The target is an RNA polymerase sigma factor 70 region 4 type 2 domain-containing protein from Novosphingobium.

Target sequence: MSRQPSRRALLRAERRGLSRMTPFQREVFLTLRIETVSYAELARHHGVGVGEIETAFTQALLILMRCVREREPWWRRLWPW

Starting nanobody, numbered sequentially along the chain: QVKLEESGGGLVQAGGSLRLSCAASGRTSSIDLMGWFRQTPGKERELVAAINWRTGVAHYADSVKGRFTISRDNAKSTVYLQMNSLKPEDTAVYYCAAFDLVGLTTYWGPGTQVTVSS

Predicted structure:
């Protein structure tokens, strides 16, 4: 089992992931994670099909998955946030 | 925690097919996404395919679209990669990965070699 990263490192990885998402991916990701909103309800709100919401969410997960494993440059460890 | 075990790798001639399997054990209820990455010596791991564990929605790298299919069996906590029309360029170590969104944790399998001879 690899060494568990600090809470601060996890938060930085999450921030990197969010910044790499398109605005649509980010909104879908945050809404589905934070609110009790159905995929169908969110699809109606955006005027898109449910499949487009599902695709956007899966893409957001992929972005985060890669950011968690991404090796940080040495100068990022010195940044206060 | 989640443990991943790949199987199905091996040697195959160009144009052939292989089916990779990846079984997950442990806290598998925490998994949000599973997928396959591949790596050749001297290069970074690249995405091959991924599947949203909860919805079944799949995503593919452009280089494998139409040739590879990812699928899941939630009852067996297993993801599959059906690889058809294999090319020598597909030769790599294939790694299974699982992502836990709440824990912000990615789990990796040990990898399985796929070798495609021309």
């Amino acid at each position: 089992m690899s060494r568990q990263p600090s809470r601060r490192a996890l938060l930085r990885a999450e921030r990197r992931g969010l910044s790499r998402m398109t605005p649509f991916q980010r909104e879908v990701f945050l809404t589905l994670r934070i609110e009790t909103v159905s995929y169908a309800e969110l699809a109606r709100h955006h005027g898109v099909g449910v499949g487009e919401i599902e695709t956007a969410f899966t893409q957001a997960l992929l972005i985060l998955m890669r950011c968690v494993r991404e090796r940080e440059p040495w100068w990022r460890r010195l940044w206060p946030w | 925690q989640v443990k991943l075990e790949e199987s199905g790798g091996g040697l195959v001639q160009a144009g052939g097919s292989l089916r990779l399997s990846c079984a997950a054990s442990g806290r598998t209820s925490s998994i949000d996404l599973m997928g396959w990455f591949r790596q050749t010596p001297g290069k970074e791991r690249e995405l091959v395919a991924a599947i949203n564990w909860r919805t079944g929605v799949a995503h593919y790298a452009d280089s494998v679209k139409g040739r590879f299919t990812i699928s899941r069996d939630n009852a067996k906590s297993t993801v599959y990669l059906q690889m058809n029309s294999l090319k020598p360029e597909d030769t790599a170590v294939y790694y299974c990965a699982a992502f836990d969104l709440v824990g912000l944790t990615t789990y990796w399998g040990p990898g399985t070699q796929v070798t495609v001879s021309s």

All structures and binding effects described here are computed predictions, not laboratory measurements.

## Candidate 1

The binder receives T55G in CDR2, with F99L and T106V in CDR3. Originally, T55 grazes target Y39 and E54, F99 rests against target L64 and M65, and T106 hydrogen-bonds to the M65 backbone. The combination is computed to be unfavorable. L99 shifts to target L61, while V106 touches M65 and V68 but has no hydroxyl to make the hydrogen bond. Losing that bond or the aromatic ring could be responsible.

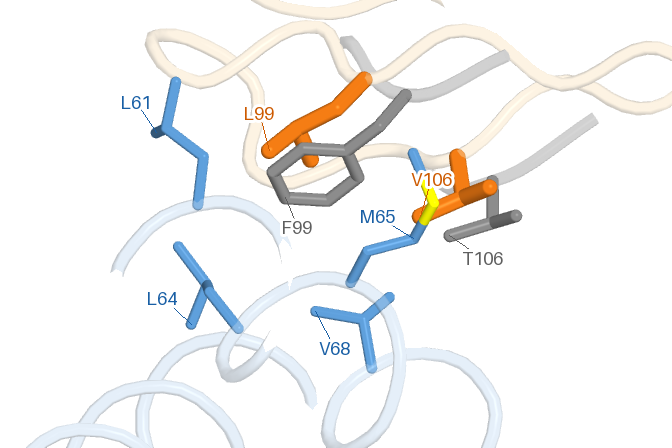
Binder swaps F99L and T106V beside target L61, L64, M65 and V68, with old side chains gray, new ones orange and target residues blue. Here and below, any dashes link polar atoms that lie close in one sampled model; some don't hold up in repeat predictions, and the text doesn't count them.

## Candidate 2

V102R and T105S alter CDR3, where binder V102 has no persistent contact and T105 only brushes target V68. The calculation is essentially indifferent, and the starting sequence remains the working design. R102 finds no stable partner and S105 stays marginal, suggesting that neither position carries much of the interface.

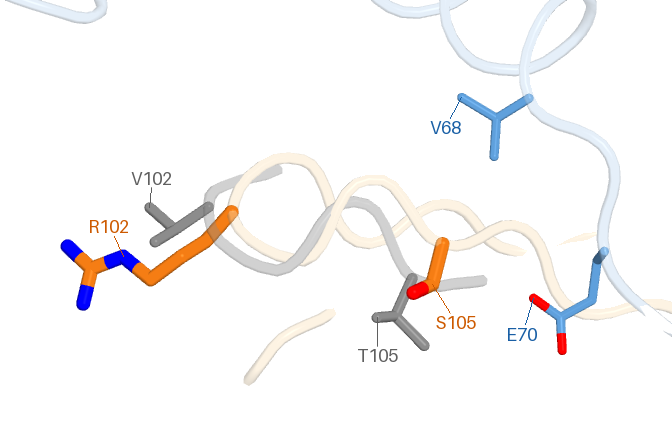
Binder swaps T105S and V102R near target V68 and E70.

## Candidate 3

A98D and F99N replace neighboring CDR3 residues: A98 skims target M65, and F99 covers L64 and M65. The pair is predicted to impair binding severely, and no reliable complex emerges. Charged and polar groups are probably costly to bury against this hydrophobic stretch of helix.

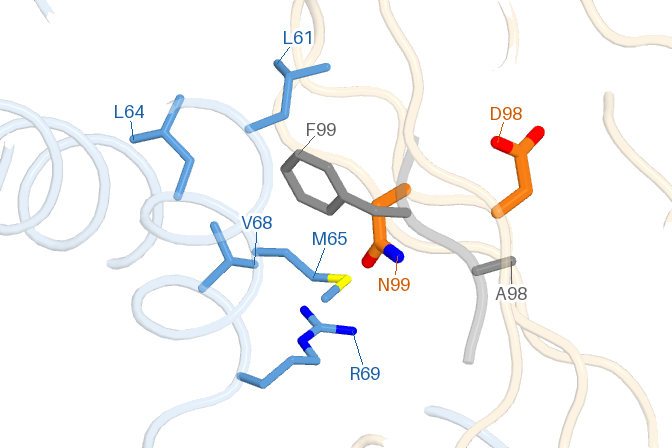
Binder swaps F99N and A98D near target L61, L64 and M65.

## Candidate 4

L33M in CDR1 accompanies F99E and L101W. Binder L33 lies against target L61, L62 and M65, F99 against L64 and M65, and L101 against F29, R33 and L61. The candidate is far inferior by the score and cannot be placed with confidence. Glutamate puts a charge on a nonpolar patch, and tryptophan may be too bulky.

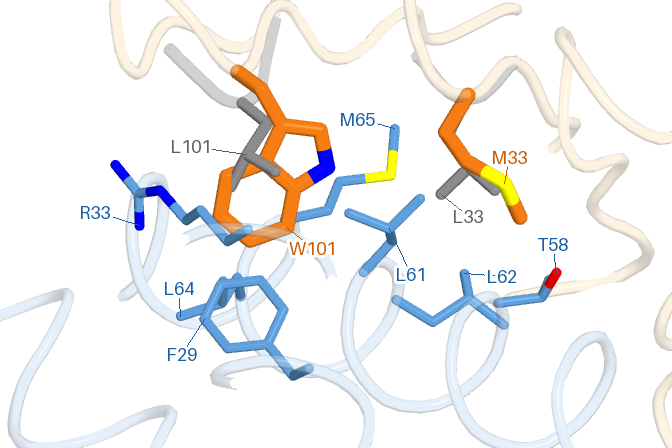
Binder swaps L101W and L33M, laid onto the earlier pose, near target F29, R33, L61 and M65.

## Candidate 5

The swaps are N52L, F99G and L104Y. In CDR2, binder N52 hydrogen-bonds to target T58; in CDR3, F99 meets target L64 and M65, and L104 meets L10 and V68. The calculation strongly disfavors the set and leaves its pose uncertain. Glycine removes the whole side chain at 99, a plausible cause, though the other swaps cannot be judged separately.

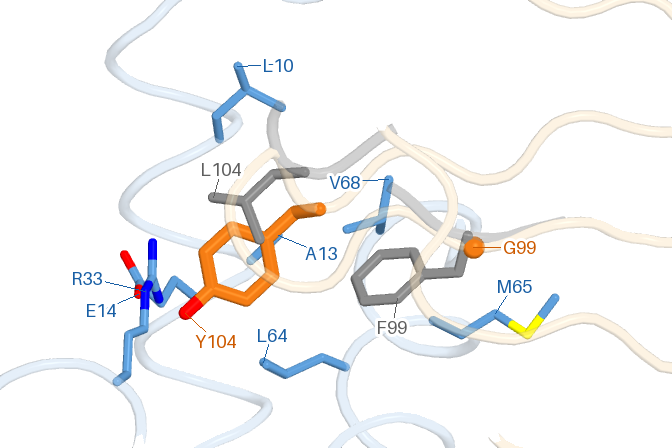
Binder swaps L104Y and F99G, laid onto the earlier pose, near target L10, L64, M65 and V68.

## Candidate 6

A97G, A98N and L104N all fall in CDR3. The binder's alanines lightly touch target M65, and L104 sits against L10 and V68. The result is computed to be highly unfavorable, with no dependable docking. Asparagine may suit these nonpolar surroundings poorly, and glycine may loosen the base of the loop.

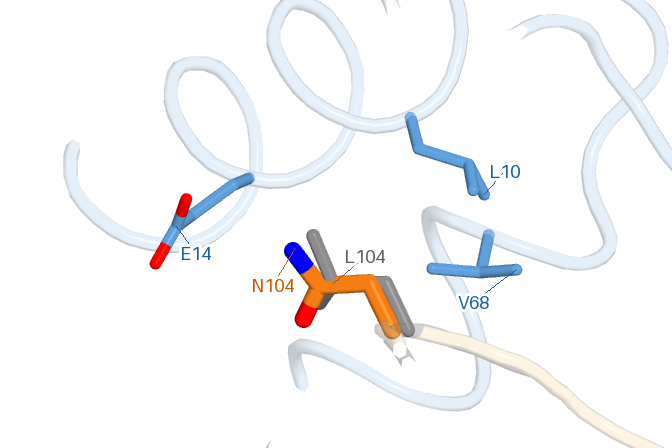
Binder swap L104N near target L10, E14 and V68.

## Candidate 7

F99L and L101V shrink the binder side chains that cover target L64 and M65, and F29, R33 and L61, respectively. Together they are predicted to impair binding. L99 now meets target L61 and M65, and V101 meets F29 and L64. Binder T55 and A97 gain packing on target Y39 and M65, but this apparently does not offset the smaller hydrophobic surface of CDR3.

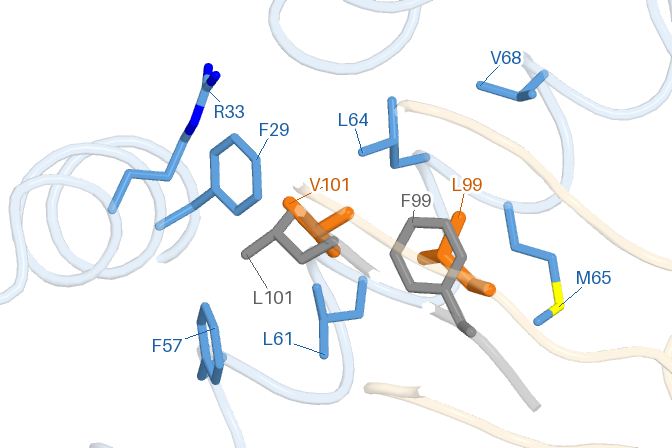
Binder swaps L101V and F99L among target F29, R33, L61, L64 and M65.

## Candidate 8

N52L, F99L and T106F change binder residues that hydrogen-bond to target T58, cover L64 and M65, and hydrogen-bond to the M65 backbone, respectively. By the score, this candidate is greatly inferior. No credible pose is found, so any explanation is tentative, but a large ring at 106 could crowd target M65 while the smaller residue at 99 covers less of the helix.

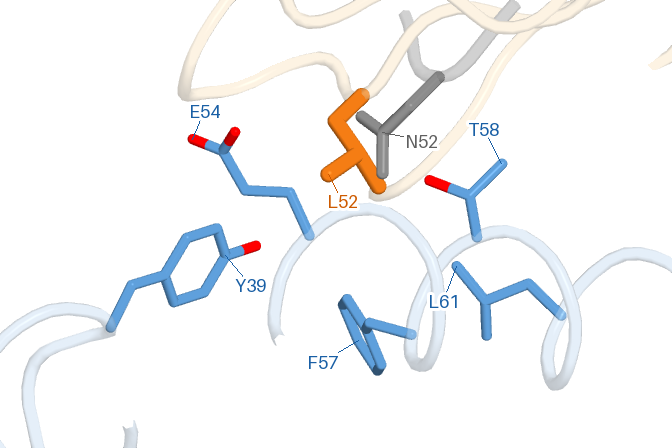
Binder swap N52L near target Y39, E54, F57 and T58.

## Candidate 9

L33Q and F99Y modify the binder residues that together cover target L61, L62, L64 and M65. The pair is heavily disfavored by the calculation, which yields no trustworthy complex. Both swaps bring polar groups to a hydrophobic face, so keeping a ring at 99 seems insufficient in this combination.

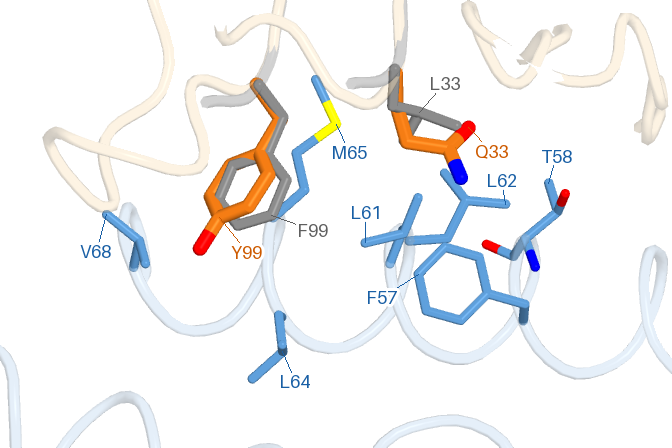
Binder swaps F99Y and L33Q, laid onto the earlier pose, near target L61, L62, L64 and M65.

## Candidate 10

CDR3 receives F99S, L101F and L104V. The old residues contact target L64 and M65; F29, R33 and L61; and L10 and V68, in that order. The swaps are predicted to impair binding greatly, and the binder's placement becomes unreliable. A larger residue at 101 probably cannot replace the packing given up at 99 and 104.

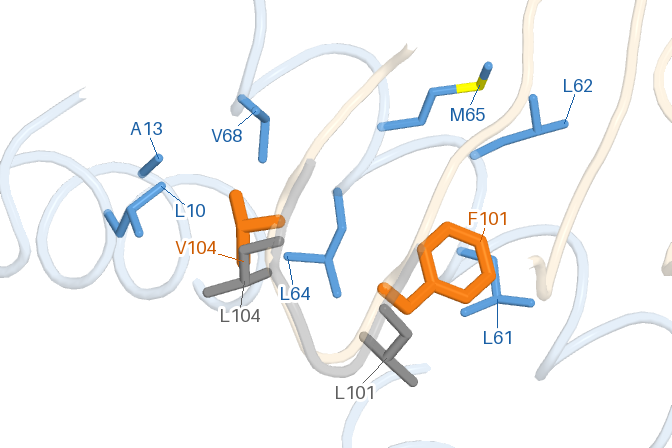
Binder swaps L101F and L104V, laid onto the earlier pose, near target L10, L61, L64 and V68.

## Candidate 11

T55G is paired with V102R. Binder T55 grazes target Y39 and E54, while V102 has no lasting partner. The pair is computed to be favorable, and both swaps enter the working design. G55 remains peripheral and R102 only brushes target R33. Binder N52 gains a hydrogen bond to target Y39, although L33 loses its packing on M65 and T106 its bond to that residue's backbone. Since V102R changed little in candidate 2, glycine may be helping CDR2 settle, but its effect is not isolated.

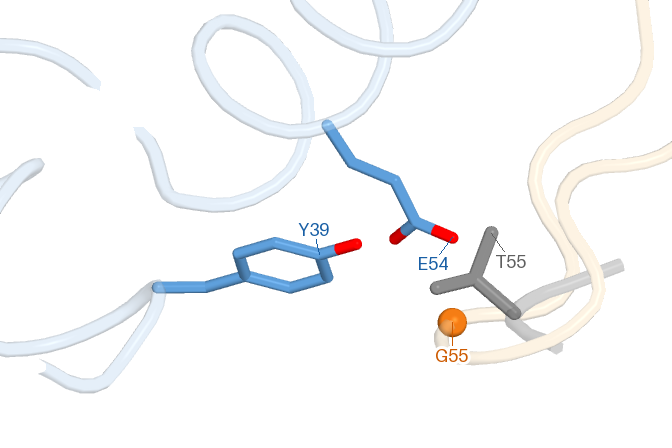
Binder swap T55G beside target Y39 and E54.

## Candidate 12

A50Q, R54F and G56S all alter CDR2. Binder A50 sits against target L62, R54 lies along Y39, and G56 makes a backbone hydrogen bond to E54. The candidate is far inferior to the new working design by the score, and its pose is unresolved. Glutamine may not fit beside target L62, and serine may resist a backbone shape that glycine adopts easily.

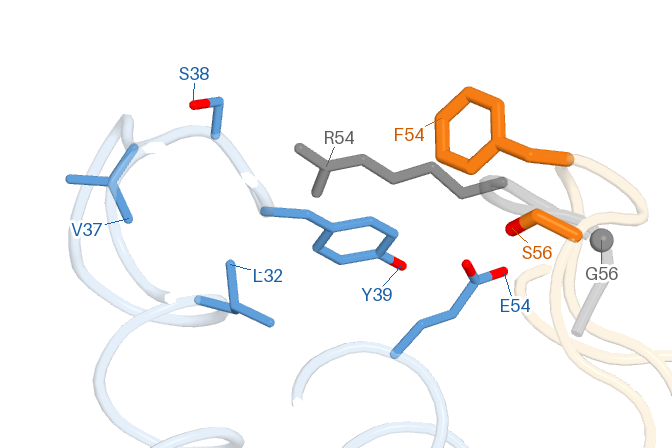
Binder swaps R54F and G56S, laid onto the earlier pose, near target Y39 and E54.

## Candidate 13

G55S joins F99L and L101V. Binder G55 skims target Y39 and E54, F99 contacts L64 and M65, and L101 contacts F29, R33 and L61. The calculation disfavors the set by a wide margin. S55 packs against target E54 and the smaller CDR3 residues keep their partners, while binder L104 moves from target L10 and E14 to R33. These contacts do not readily explain so large a drop.

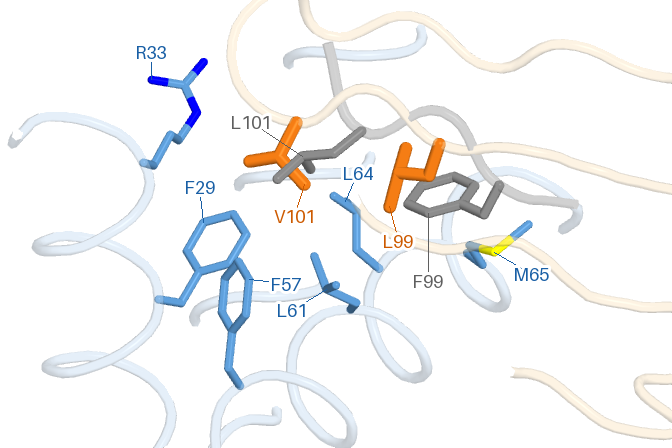
Binder swaps L101V and F99L among target F29, R33, L61, L64 and M65.

## Candidate 14

D32A, R54F and R102M touch each CDR. Binder D32 and R102 only brush target L61 and R33, respectively, whereas R54 packs against Y39. The outcome is computed to be strongly unfavorable. A32 gains packing on target L61, but F54 hardly reaches Y39 and M102 has no steady partner. Binder N52 loses its bond to target Y39 and A50 leaves L62, suggesting that CDR2 is less well seated.

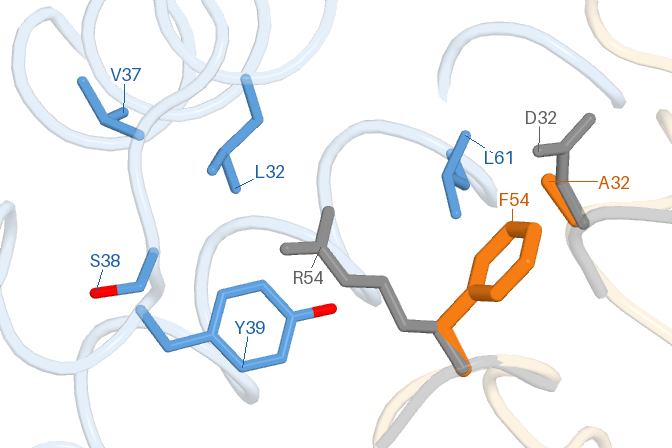
Binder swaps R54F and D32A near target Y39 and L61.

## Candidate 15

The swaps are M34V, N52L and V57T. Binder M34 has no stable target contact, N52 hydrogen-bonds to target Y39 and T58, and V57 meets E54 through packing and a backbone hydrogen bond. The set is predicted to improve binding and is carried into the working design.

L52 trades hydrogen bonds for packing against target Y39, E54 and F57, while T57 adds a side-chain hydrogen bond to E54. V34 stays off the interface. Binder R54 gains a backbone hydrogen bond to target Y39, and L33 and H59 now reach T58. Leucine plausibly suits the aromatic neighbors, and threonine keeps valine's shape while offering the carboxylate a hydroxyl. N52L also appeared in candidates 5 and 8, whose losses may therefore reflect their CDR3 swaps.

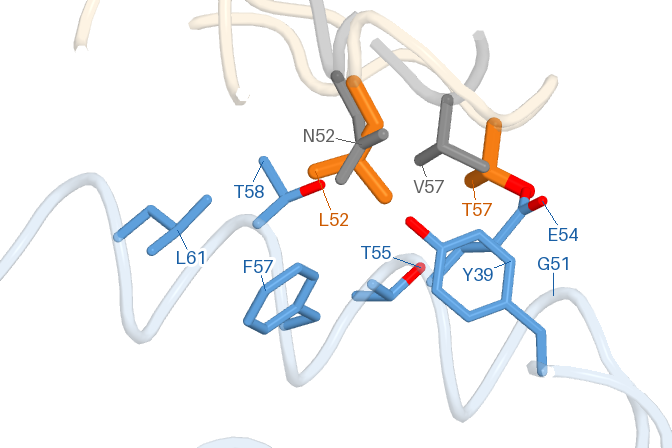
Binder swaps N52L and V57T near target Y39, E54, F57 and T58.

## Candidate 16

L52N and T57V restore the starting residues, alongside G55S. Binder L52 packs against target Y39, E54 and F57, T57 hydrogen-bonds to E54, and G55 lightly touches Y39 and E54. The candidate is markedly inferior by the score. N52 returns to target T58, V57 keeps only packing on E54, and binder R54 and G56 lose their backbone hydrogen bonds. With V34 still present, the loss points to CDR2 as the likely source of the preceding gain.

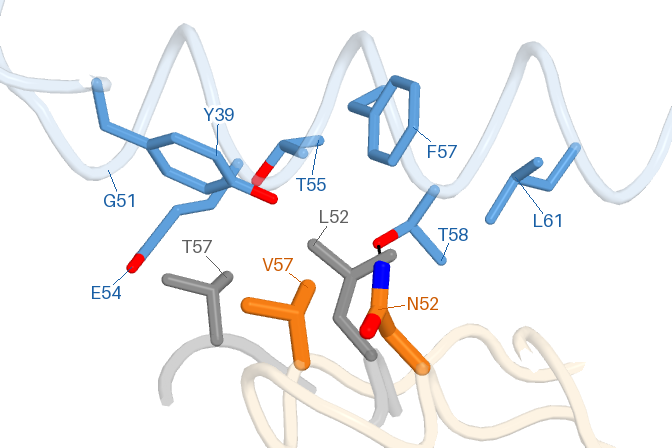
Binder swaps L52N and T57V near target Y39, E54, F57 and T58.

## Candidate 17

F99L and L101V are applied to the working design, where binder F99 covers target L61, L64 and M65, and L101 covers F29, R33, F57 and L61. The pair is predicted to impair binding substantially. Both new residues keep those partners, but binder L33, A50 and G56 lose their links to target T58, L62 and E54, while the framework gains contact with R69. Smaller side chains may let the whole binder shift.

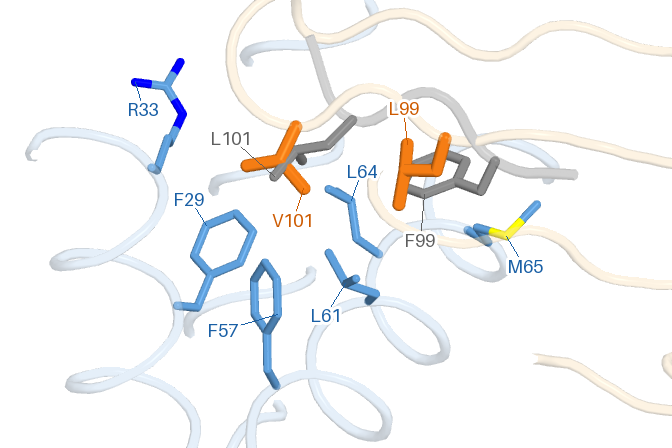
Binder swaps L101V and F99L among target F29, F57, L61, L64 and M65.

## Candidate 18

R54K accompanies L101V. Binder R54 makes a backbone hydrogen bond to target Y39, and L101 contacts F29, R33, F57 and L61. The pair is computed to be about neutral and is not adopted. K54 preserves the bond, which needs no particular side chain, and V101 retains target F29 and L61. Valine thus seems tolerable at 101, implicating F99L in candidate 17.

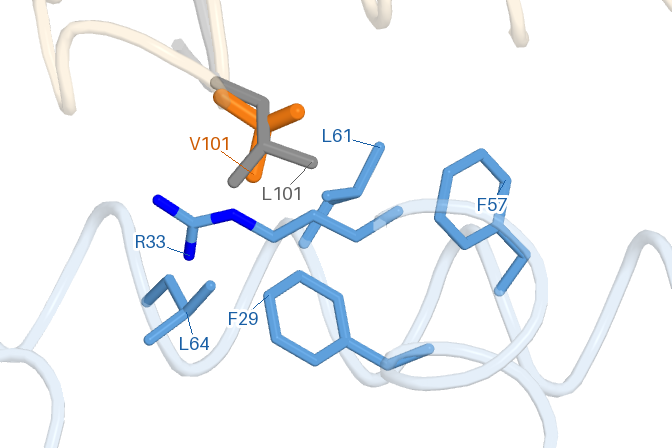
Binder swap L101V near target F29, R33, F57 and L61.

## Candidate 19

H59L joins F99L and L101I. In CDR2, binder H59 lies against target T58 and L62; F99 covers target L61, L64 and M65, and L101 covers F29, R33, F57 and L61. The calculation sharply disfavors this set. L59 loses target L62, L99 loses L64, and I101 exchanges F57 for L64. Removing the rings at 59 and 99 probably leaves the helix less snugly covered.

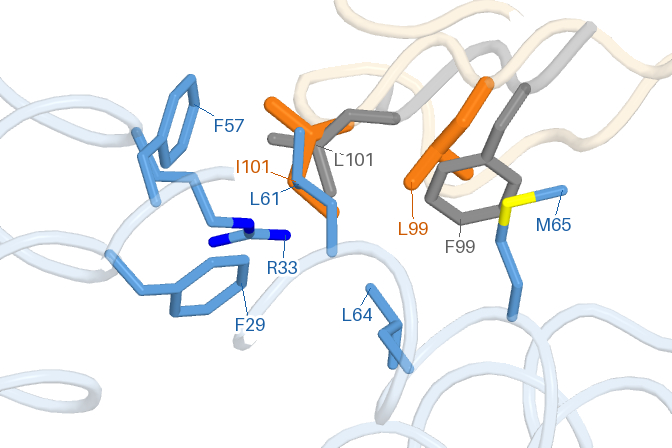
Binder swaps L101I and F99L among target F29, F57, L61, L64 and M65.

## The resulting design

Candidate 15 is the best overall. It carries M34V, N52L, T55G, V57T and V102R, has a confidently modelled interface, and is far superior to the start by the score.

Final sequence: QVKLEESGGGLVQAGGSLRLSCAASGRTSSIDLVGWFRQTPGKERELVAAILWRGGTAHYADSVKGRFTISRDNAKSTVYLQMNSLKPEDTAVYYCAAFDLRGLTTYWGPGTQVTVSS

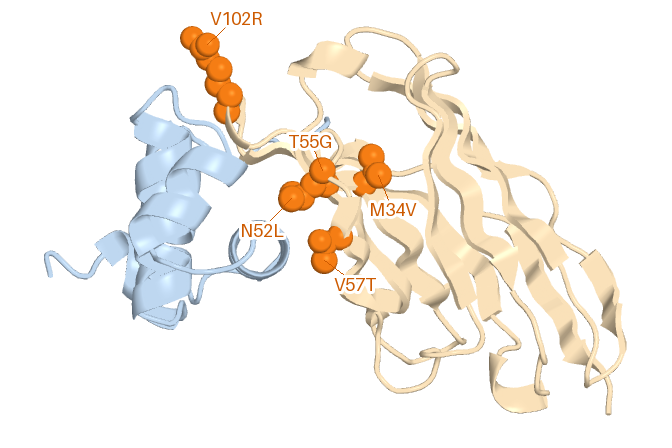
The final complex, with the target pale blue, the binder pale orange and side chains that differ from the start as orange spheres.

The predictions favor broad hydrophobic coverage of the target helix bearing L61, L62, L64 and M65. Binder F99 appears central: every candidate replacing it scores lower, although none changes it alone. Binder L33, F37, L47, A50 and H59 extend that coverage. Position 101 suits an aliphatic residue facing target F29 and L61, while binder L104 and W108 reach target L10 and R69.

Around target Y39, E54 and F57, the predictions favor a CDR2 combining leucine at 52, glycine at 55 and 56, and threonine at 57 to hydrogen-bond with E54. Position 54 accepts arginine or lysine. They disfavor combinations that shrink F99, bring polar or charged groups onto the hydrophobic face, enlarge A50, or put phenylalanine at 54.